# Side-chain requirements for a minibinder against a Debaryomyces dehydratase

Target, 4a-hydroxytetrahydrobiopterin dehydratase from Debaryomyces: MSSKNVKKAAIIGAKQLEEQISRLNYGSQKNHWKIKTSLAADGSVENRLEVDYKFKSFAKTWSFLNLVAYHADNSKHHPSIDTTYNKVKIKLTTHDAGNRVTYNDLKFAQFVKNEFEQEFERPQNVVKMDKLLKDARGQFSFSQASQIIDDLVASNKSTDSKPTKEDSSKNK

Starting binder, a helical miniprotein of 78 residues: SRLVKRFDELLEVSKNAENMKDLEEKYMVFLAIYISLEELKKQVEKSDMSEKEKERLIKKIDKLMEKVAKIAEALASQ

Structure prediction before any mutation:
Amino acid sequence: MSSKNVKKAAIIGAKQLEEQISRLNYGSQKNHWKIKTSLAADGSVENRLEVDYKFKSFAKTWSFLNLVAYHADNSKHHPSIDTTYNKVKIKLTTHDAGNRVTYNDLKFAQFVKNEFEQEFERPQNVVKMDKLLKDARGQFSFSQASQIIDDLVASNKSTDSKPTKEDSSKNK
Amino acid sequence: SRLVKRFDELLEVSKNAENMKDLEEKYMVFLAIYISLEELKKQVEKSDMSEKEKERLIKKIDKLMEKVAKIAEALASQ
């Protein structure tokens, strides 16, 4: 038994949980994890983590959900999932810890965030590029960009100066 | 399809543009490629292609956009 496993099984205090959620959400442009708290019938405090995702299509939604399902099966830690068409809500708590958030829930949430951002959201260098393009787009419309590309495509095809070979469109 | 052909054109233009010597012109070309890829992605999403074909092409578009963004960012810092 390692200290890492003991740490993951322990209930997380409210102040520490807020700090961990801030770290989990750091750098995310959207889809922030939230803490939800309630009282059980016996007066004990329960809590869970929640996140909402929206996808471009039903197929993308289920590609994501399959990744989550595979991780849940491998880790033996299972979220509650609500889905409607292209929308997903994921809920995480540890039932045998009295329906309280543990480090196992935070680890799972980190996996979900990483998979969403790697496969289903734009990489950070593309986000930085969007900022750069905002500065340029006042001077650089789509029609101007399209014309530049069309001219370059035409130039590539006109570079075929070899009279003896007729094997590919790039050579012609 | 027309959309796949346009992607192939943008990919080839990007490969040729990596060899450009004029850094200001190169930067402008890579911005043009990026903007054109953004629009192509929107056209693919609205097209009548199957969802499987859309997913495949969008993944290719996203990969190229990432590479182009890296190159353009590096050129802008010079």
């Amino acid at each position: 038994m390692s200290s890492k496993n003991v740490k993951k099984a322990a209930i997380i205090g409210a102040k520490q949980l807020e700090e961990q959620i801030s770290r989990l959400n750091y750098g995310s442009q959207k889809n922030h994890w939230k803490i939800k708290t309630s009282l059980a019938a016996d007066g004990s405090v329960e809590n869970r983590l929640e996140v909402d995702y929206k996808f471009k299509s039903f197929a993308k939604t289920w590609s994501f959900l399959n990744l989550v399902a595979y991780h849940a099966d491998n880790s033996k830690h299972h979220p509650s999932i609500d889905t409607t068409y292209n929308k997903v809500k994921i809920k995480l708590t540890t039932h045998d810890a009295g329906n309280r958030v543990t480090y196992n829930d935070l680890k799972f949430a980190q996996f979900v965030k990483n998979e969403f951002e790697q496969e289903f959201e734009r990489p950070q260098n593309v986000v930085k590029m969007d900022k750069l393009l905002k500065d340029a787009r006042g001077q650089f419309s789509f029609s101007q960009a399209s014309q530049i590309i069309d001219d370059l495509v035409a130039s590539n095809k006109s570079t075929d100066s070899k009279p003896t070979k007729e094997d590919s469109s790039k050579n012609k | 399809s027309r959309l796949v052909k346009r992607f192939d054109e943008l990919l080839e233009v990007s490969k040729n543009a990596e060899n450009m010597k004029d850094l200001e012109e190169k930067y402008m070309v890579f911005l043009a490629i990026y903007i054109s890829l953004e629009e192509l992605k929107k056209q693919v999403e609205k097209s009548d292609m199957s969802e499987k074909e859309k997913e495949r092409l969008i993944k290719k578009i996203d990969k190229l956009m990432e590479k182009v963004a890296k190159i353009a960012e590096a050129l802008a810092s010079q």

The site spans target residues Lys128 to Asn156 and is helical apart from the loop residue Phe140. It mixes nonpolar side chains, such as Met129, Leu133 and Ile149, with charged ones, such as Arg137 and Asp150. All structures and binding changes are computed, reflecting how a model judges each variant's interface, and none is measured. Each design is compared with the parent sequence, meaning the best one so far. The starting binder cannot be placed on the target with confidence.

## Helix 2 along the target surface

Incorporating Y34L is predicted to boost affinity greatly. With Tyr34 in binder helix 2 the complex has no reliable arrangement, whereas Leu34 settles against target Met129, Leu132 and Leu133. This nonpolar patch probably suits a compact aliphatic side chain better than a long ring ending in a hydroxyl. The mutant becomes the parent sequence.

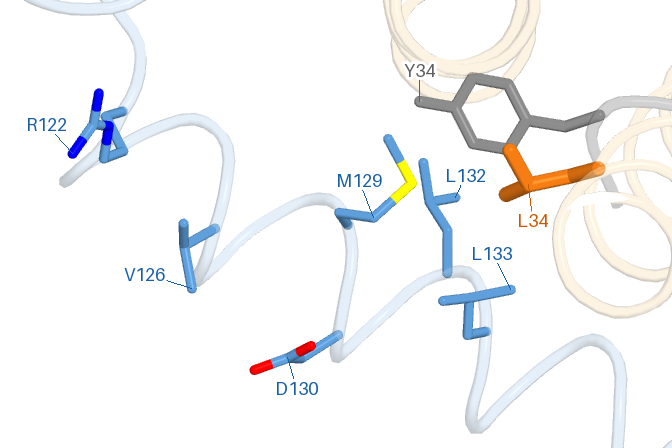
Y34L near target Met129, Leu132 and Leu133, with the old side chain in gray, the new one in orange and target residues in blue. These views use one predicted model apiece and draw its polar contacts as dashes; the discussion ignores those that don't recur across predictions.

The L31W mutant should bind the target far less avidly than the parent sequence. Binder Leu31 lies against target Asp135, Ala136 and Phe140, but with tryptophan there the model no longer finds a dependable binding mode. The indole may be too large for this space, and Leu31 stays.

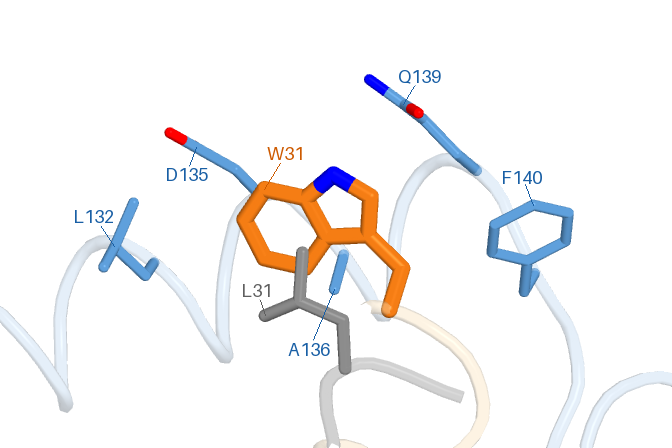
L31W beside target Asp135, Ala136 and Phe140.

S36T+A72V on the binder leaves predicted binding essentially flat. Ser36 only grazes target Ala145, Ser146 and Ile149, while Thr36 makes firmer contact with Ile149. In helix 3, Val72 largely loses the hold that Ala72 has on target Leu132. The changes may offset each other or may both matter little, and neither is kept.

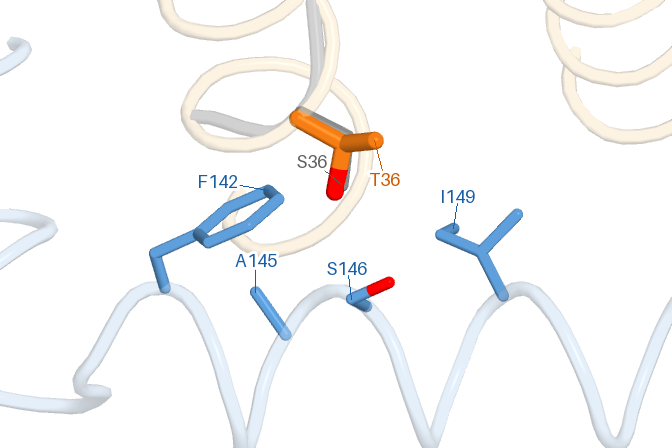
S36T near target Ala145, Ser146 and Ile149, with the old binder laid onto the new pose.

Incorporating L31Q+E38D is expected to raise affinity. Gln31 still rests on target Ala136 and Phe140, though no longer on Asp135, and the shorter Asp38 preserves both the contact with Leu133 and the salt bridge to Arg137. Binder Ile35 now reaches Phe140 and Ala145, and Glu39 also pairs with Arg137, while Met28, Ala32 and Ala72 give up some packing. Helix 2 may sit more favorably, although the credit cannot be divided. Both mutations enter the parent sequence.

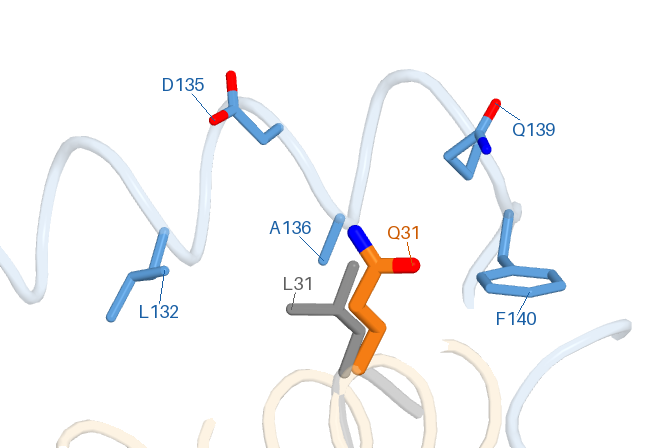
L31Q beside target Asp135, Ala136 and Phe140.

## Helix 1 and the middle of helix 2

The R6Q mutant should bind less avidly than the parent sequence. Arg6, in binder helix 1, hydrogen-bonds to target Ser146, lies along Ile149 and forms a salt bridge with Asp150. The shorter, neutral Gln6 makes no lasting contact, which probably explains the decline despite new packing of binder Val13 on Ile149. Arg6 is retained.

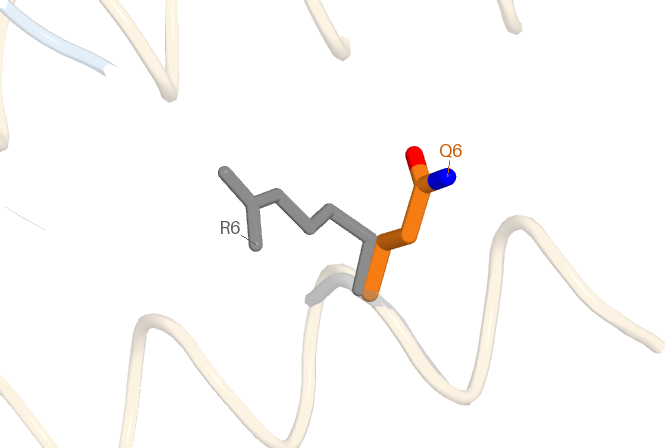
R6Q, with the old binder laid onto the new pose and no target residue close enough to be drawn.

Q31L+L34W on the binder brings predicted binding down. Trp34 keeps target Met129 but leaves Leu132 and Leu133 for Asn125 and Val126, and Leu31 trades Ala136 for Leu133. Binder Ile35 loses Ala136 and Arg137, and Asp38 loses Leu133. The pattern suggests that helix 2 slides along the target, perhaps to accommodate the indole. The pair is discarded.

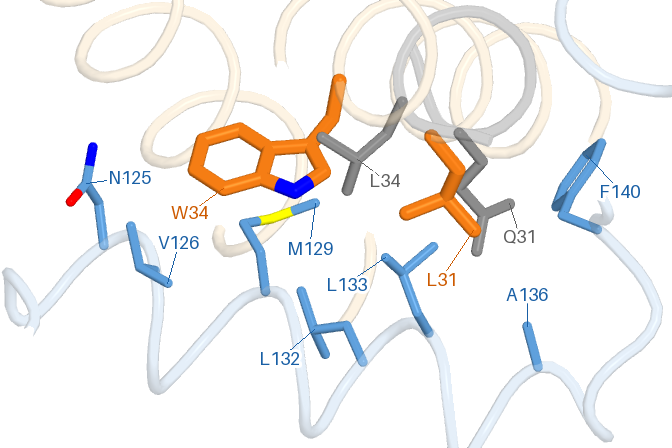
Q31L+L34W among target Asn125, Val126, Met129, Leu133 and Phe140.

Incorporating R6M+I35V is predicted to reduce affinity sharply. In the parent sequence, Ile35 nestles among target Ala136, Arg137, Phe140, Phe142 and Ala145, and the mutant has no trustworthy placement at all. Valine would fill less of that hollow, and methionine cannot form the salt bridge of Arg6. Either loss could be responsible, and neither mutation is kept.

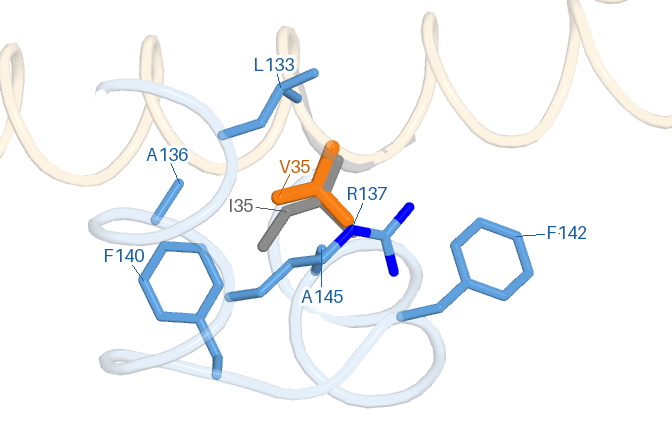
I35V amid target Ala136, Arg137, Phe140, Phe142 and Ala145.

The Q31E+L34I mutant should bind much more weakly than the parent sequence. Glu31 retains target Ala136 and Phe140 and adds Gln139, but brings a negative charge near Asp135. Ile34 holds only Leu133, letting go of Met129 and Leu132. Its branch next to the backbone may keep it from spreading across the patch as leucine does, though the charge could also contribute. Both are dropped.

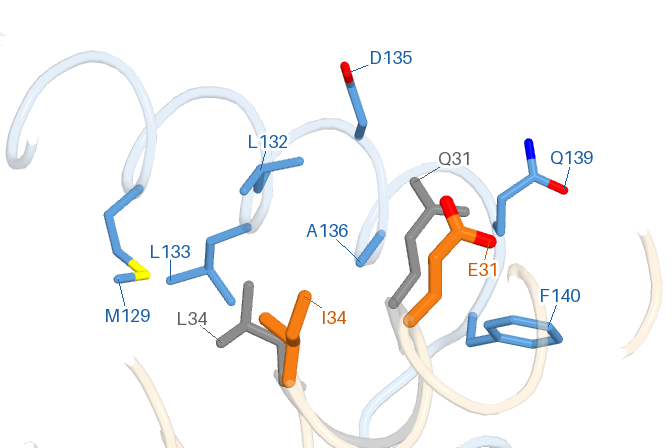
Q31E+L34I with target Met129, Leu132, Leu133, Asp135 and Phe140.

R6K+Q31M on the binder sends predicted binding far down. Lys6 keeps the positive charge but only brushes target Asp150, and the contacts with Ser146 and Ile149 disappear. Met31 keeps Ala136 and exchanges Phe140 for Leu132. Lysine seems unable to copy the broad hydrogen-bonding head of arginine, but its cost is not separable from that of Met31. The parent sequence stands.

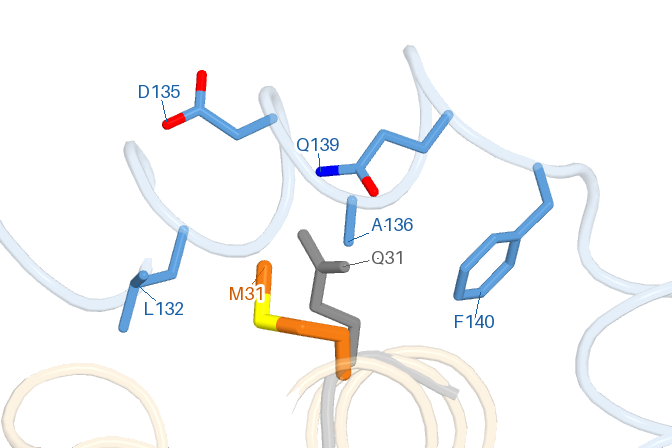
Q31M near target Leu132, Ala136 and Phe140.

Incorporating I35S is expected to lower affinity greatly. Where Ile35 fills the hollow beside target Phe140 and Phe142, Ser35 misses both rings and merely skims Leu133, Ala136, Arg137 and Ala145. As a lone mutation, it argues that nonpolar bulk here is central to the modelled interface. Ile35 is retained.

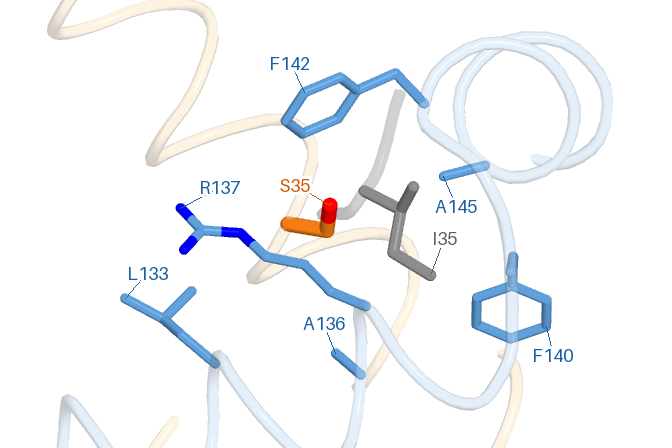
I35S amid target Ala136, Arg137, Phe140, Phe142 and Ala145.

## The flanks of the interface

The V29F+E39K mutant should bind far less avidly than the parent sequence. Phe29 keeps the contact of Val29 with target Leu152 and adds Ile148. Lys39 still touches Phe142, but the salt bridge of Glu39 with Arg137 is gone and a positive charge takes the acid's place. That reversal is a plausible cause, although crowding by Phe29 is not excluded. Neither is carried forward.

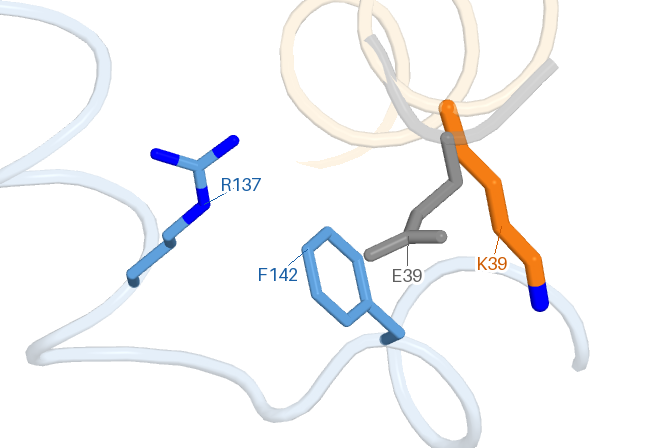
E39K beside target Arg137 and Phe142.

I33S on the binder leaves predicted binding about level. Both Ile33 and Ser33 lie at the very limit of contact with target Ile149, so the change costs little packing across the interface. The contrast with I35S, nearby on the same helix, suggests that the value of an isoleucine depends on whether it points into the target. The mutation is not adopted.

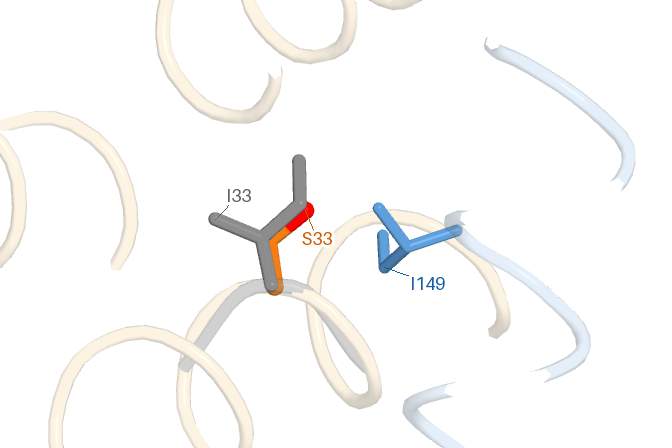
I33S near target Ile149.

Incorporating E12D+Q31L is predicted to reduce affinity. Binder residue 12, in helix 1, is only marginally in touch with target Asn156 as either acid, and Leu31 meets Ala136 and Phe140 just as Gln31 does. The contacts do not explain the decline, and the parent sequence is unchanged.

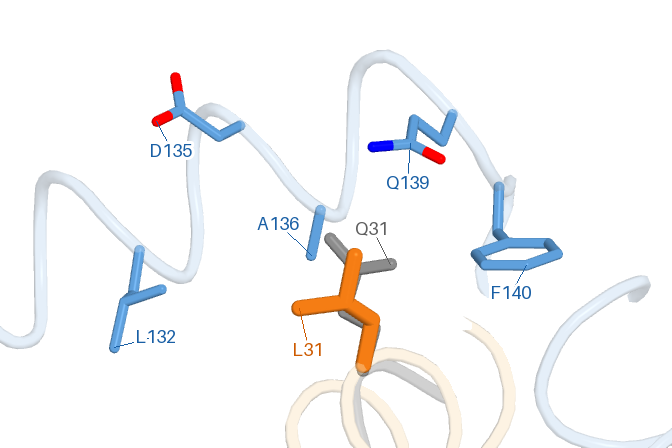
Q31L beside target Asp135, Ala136 and Phe140.

The M28F+A69S mutant should bind less tightly than the parent sequence. Phe28 extends the contact of Met28 with target Phe140 to Gln139 and Ile148, while Ser69 in helix 3 stays on Met129, as Ala69 does. The wider contact brings no net benefit. The rigid ring may fit awkwardly, or the hydroxyl may be unwelcome against methionine, and both mutations are set aside.

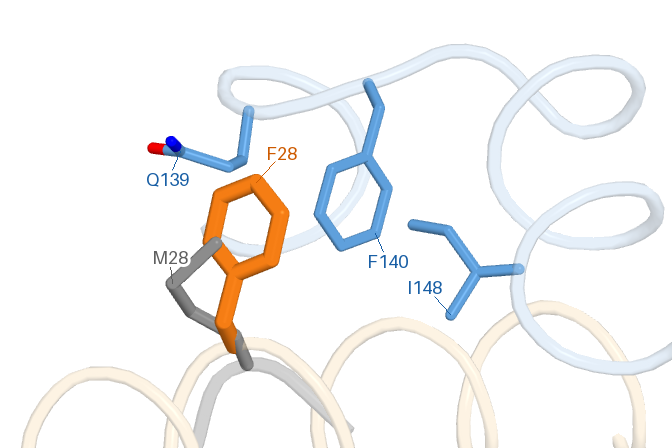
M28F near target Gln139, Phe140 and Ile148.

## The surface from Ala136 to Asp150

R6E+I35L on the binder takes predicted binding steeply down. No reliable complex emerges, so the contacts of the new residues cannot be read. Glu6 would put an acid where Arg6 pairs with target Asp150, and Leu35 would present a different shape to the hollow beside Phe140 and Phe142. With charge repulsion so plausible, the design says little about leucine alone. Neither mutation is kept.

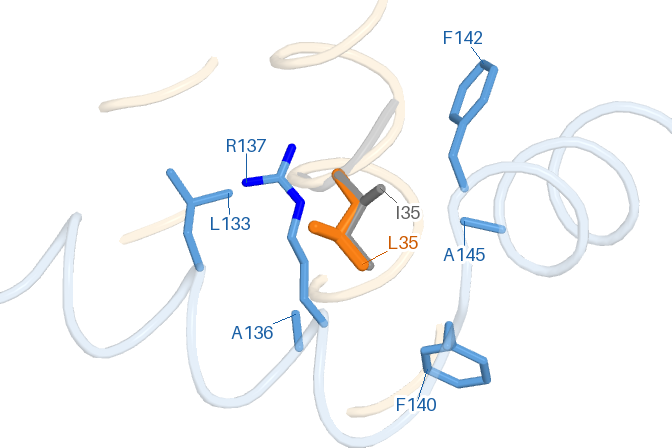
I35L near target Ala136, Phe140 and Phe142, with the variant laid onto the earlier design's pose.

Incorporating R6I is expected to cut affinity severely. Ile6 keeps none of the contacts that Arg6 makes with target Ser146, Ile149 and Asp150. Further along helix 1, Glu9 leaves Val153, Val13 shifts from Leu152 to Ile149, and Asn16 loses its hydrogen bond to Asn156. New packing by binder Met28 and Ala32 does not compensate. Arg6 appears to hold helix 1 in position, and it stays.

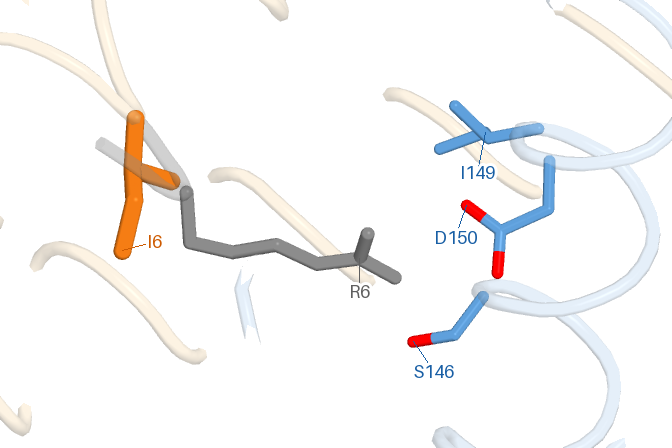
R6I near target Ser146, Ile149 and Asp150.

The Q31I+E66Q mutant should bind less avidly than the parent sequence. Ile31 retains target Ala136 and Phe140. In helix 3, Gln66 hydrogen-bonds to Asn125, whereas Glu66 just grazes Met129, and binder Tyr27 gains a hydrogen bond to Gln139. These contacts offer no clear reason for the loss, though every design that replaces Gln31 has fared worse, always alongside another mutation. The pair is discarded.

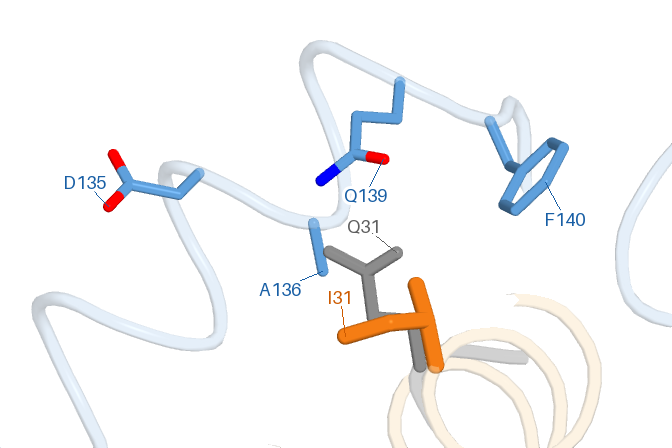
Q31I beside target Asp135, Ala136, Gln139 and Phe140.

M28K+S36N on the binder moves predicted binding up. Lys28 lies on target Phe140 as Met28 does, presumably through its aliphatic stem. Where Ser36 only skirts the surface, Asn36 hydrogen-bonds to the backbone of Ala145 and rests on Ile149, which binder Val13 now also reaches. Thr36 touches Ile149 too, without a net gain in its design, so the hydrogen bond is an attractive explanation, but Lys28 may share the credit. Both mutations are kept.

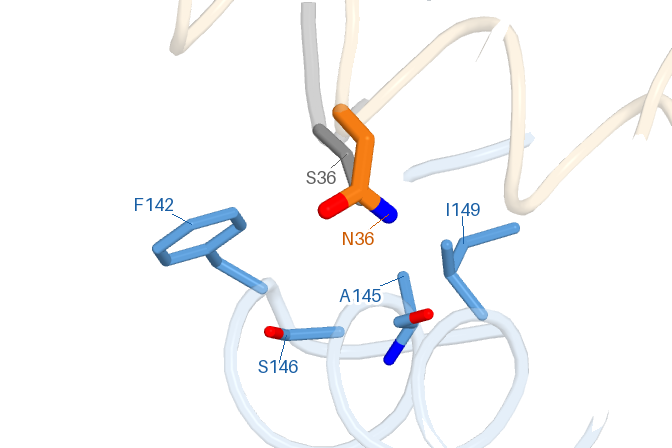
S36N near target Ala145, Ser146 and Ile149.

## The complete interface

The best design carries M28K+L31Q+Y34L+S36N+E38D. It is confidently placed on the target and is predicted to bind far better than the starting binder.

Final sequence: SRLVKRFDELLEVSKNAENMKDLEEKYKVFQAILINLDELKKQVEKSDMSEKEKERLIKKIDKLMEKVAKIAEALASQ

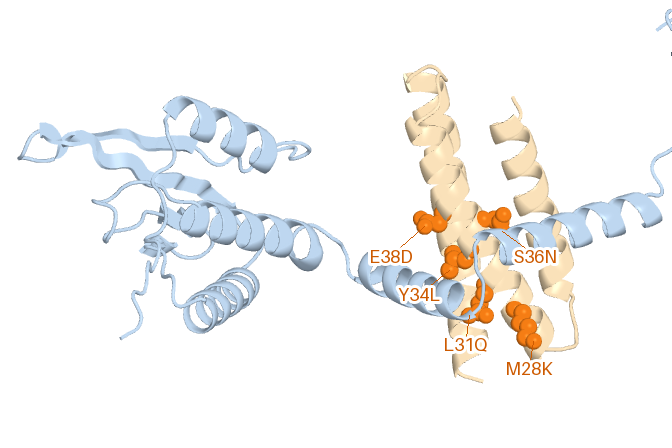
The final complex, with the target in pale blue, the binder in pale orange and side chains that differ from the start as orange spheres.

The predictions favor a binder whose helix 2 presents well-fitted aliphatic side chains: Leu34 across target Met129, Leu132 and Leu133, and Ile35 in the hollow beside Phe140 and Phe142. In helix 1 they favor Arg6, which combines the length, charge and hydrogen bonding to engage target Ser146, Ile149 and Asp150. Lone mutations support each of these choices.

Around this core, on evidence from paired mutations, the predictions favor polar residues: binder Asp38 and Glu39 facing target Arg137, Gln31 and Lys28 against Phe140, and Asn36 at the backbone of Ala145. Helix 3 adds modelled contacts, with Met65 and Ala69 on target Met129 and a salt bridge from Glu73 to Lys128, while binder position 33 tolerates serine.

The changes to avoid are tryptophan at binder position 31, tyrosine at 34, a small polar residue at 35 and the loss of arginine at 6. Tryptophan or isoleucine at 34 and lysine at 39 also look unfavorable, with less certainty. Added bulk or extra contacts alone do not reliably improve predicted binding to this target.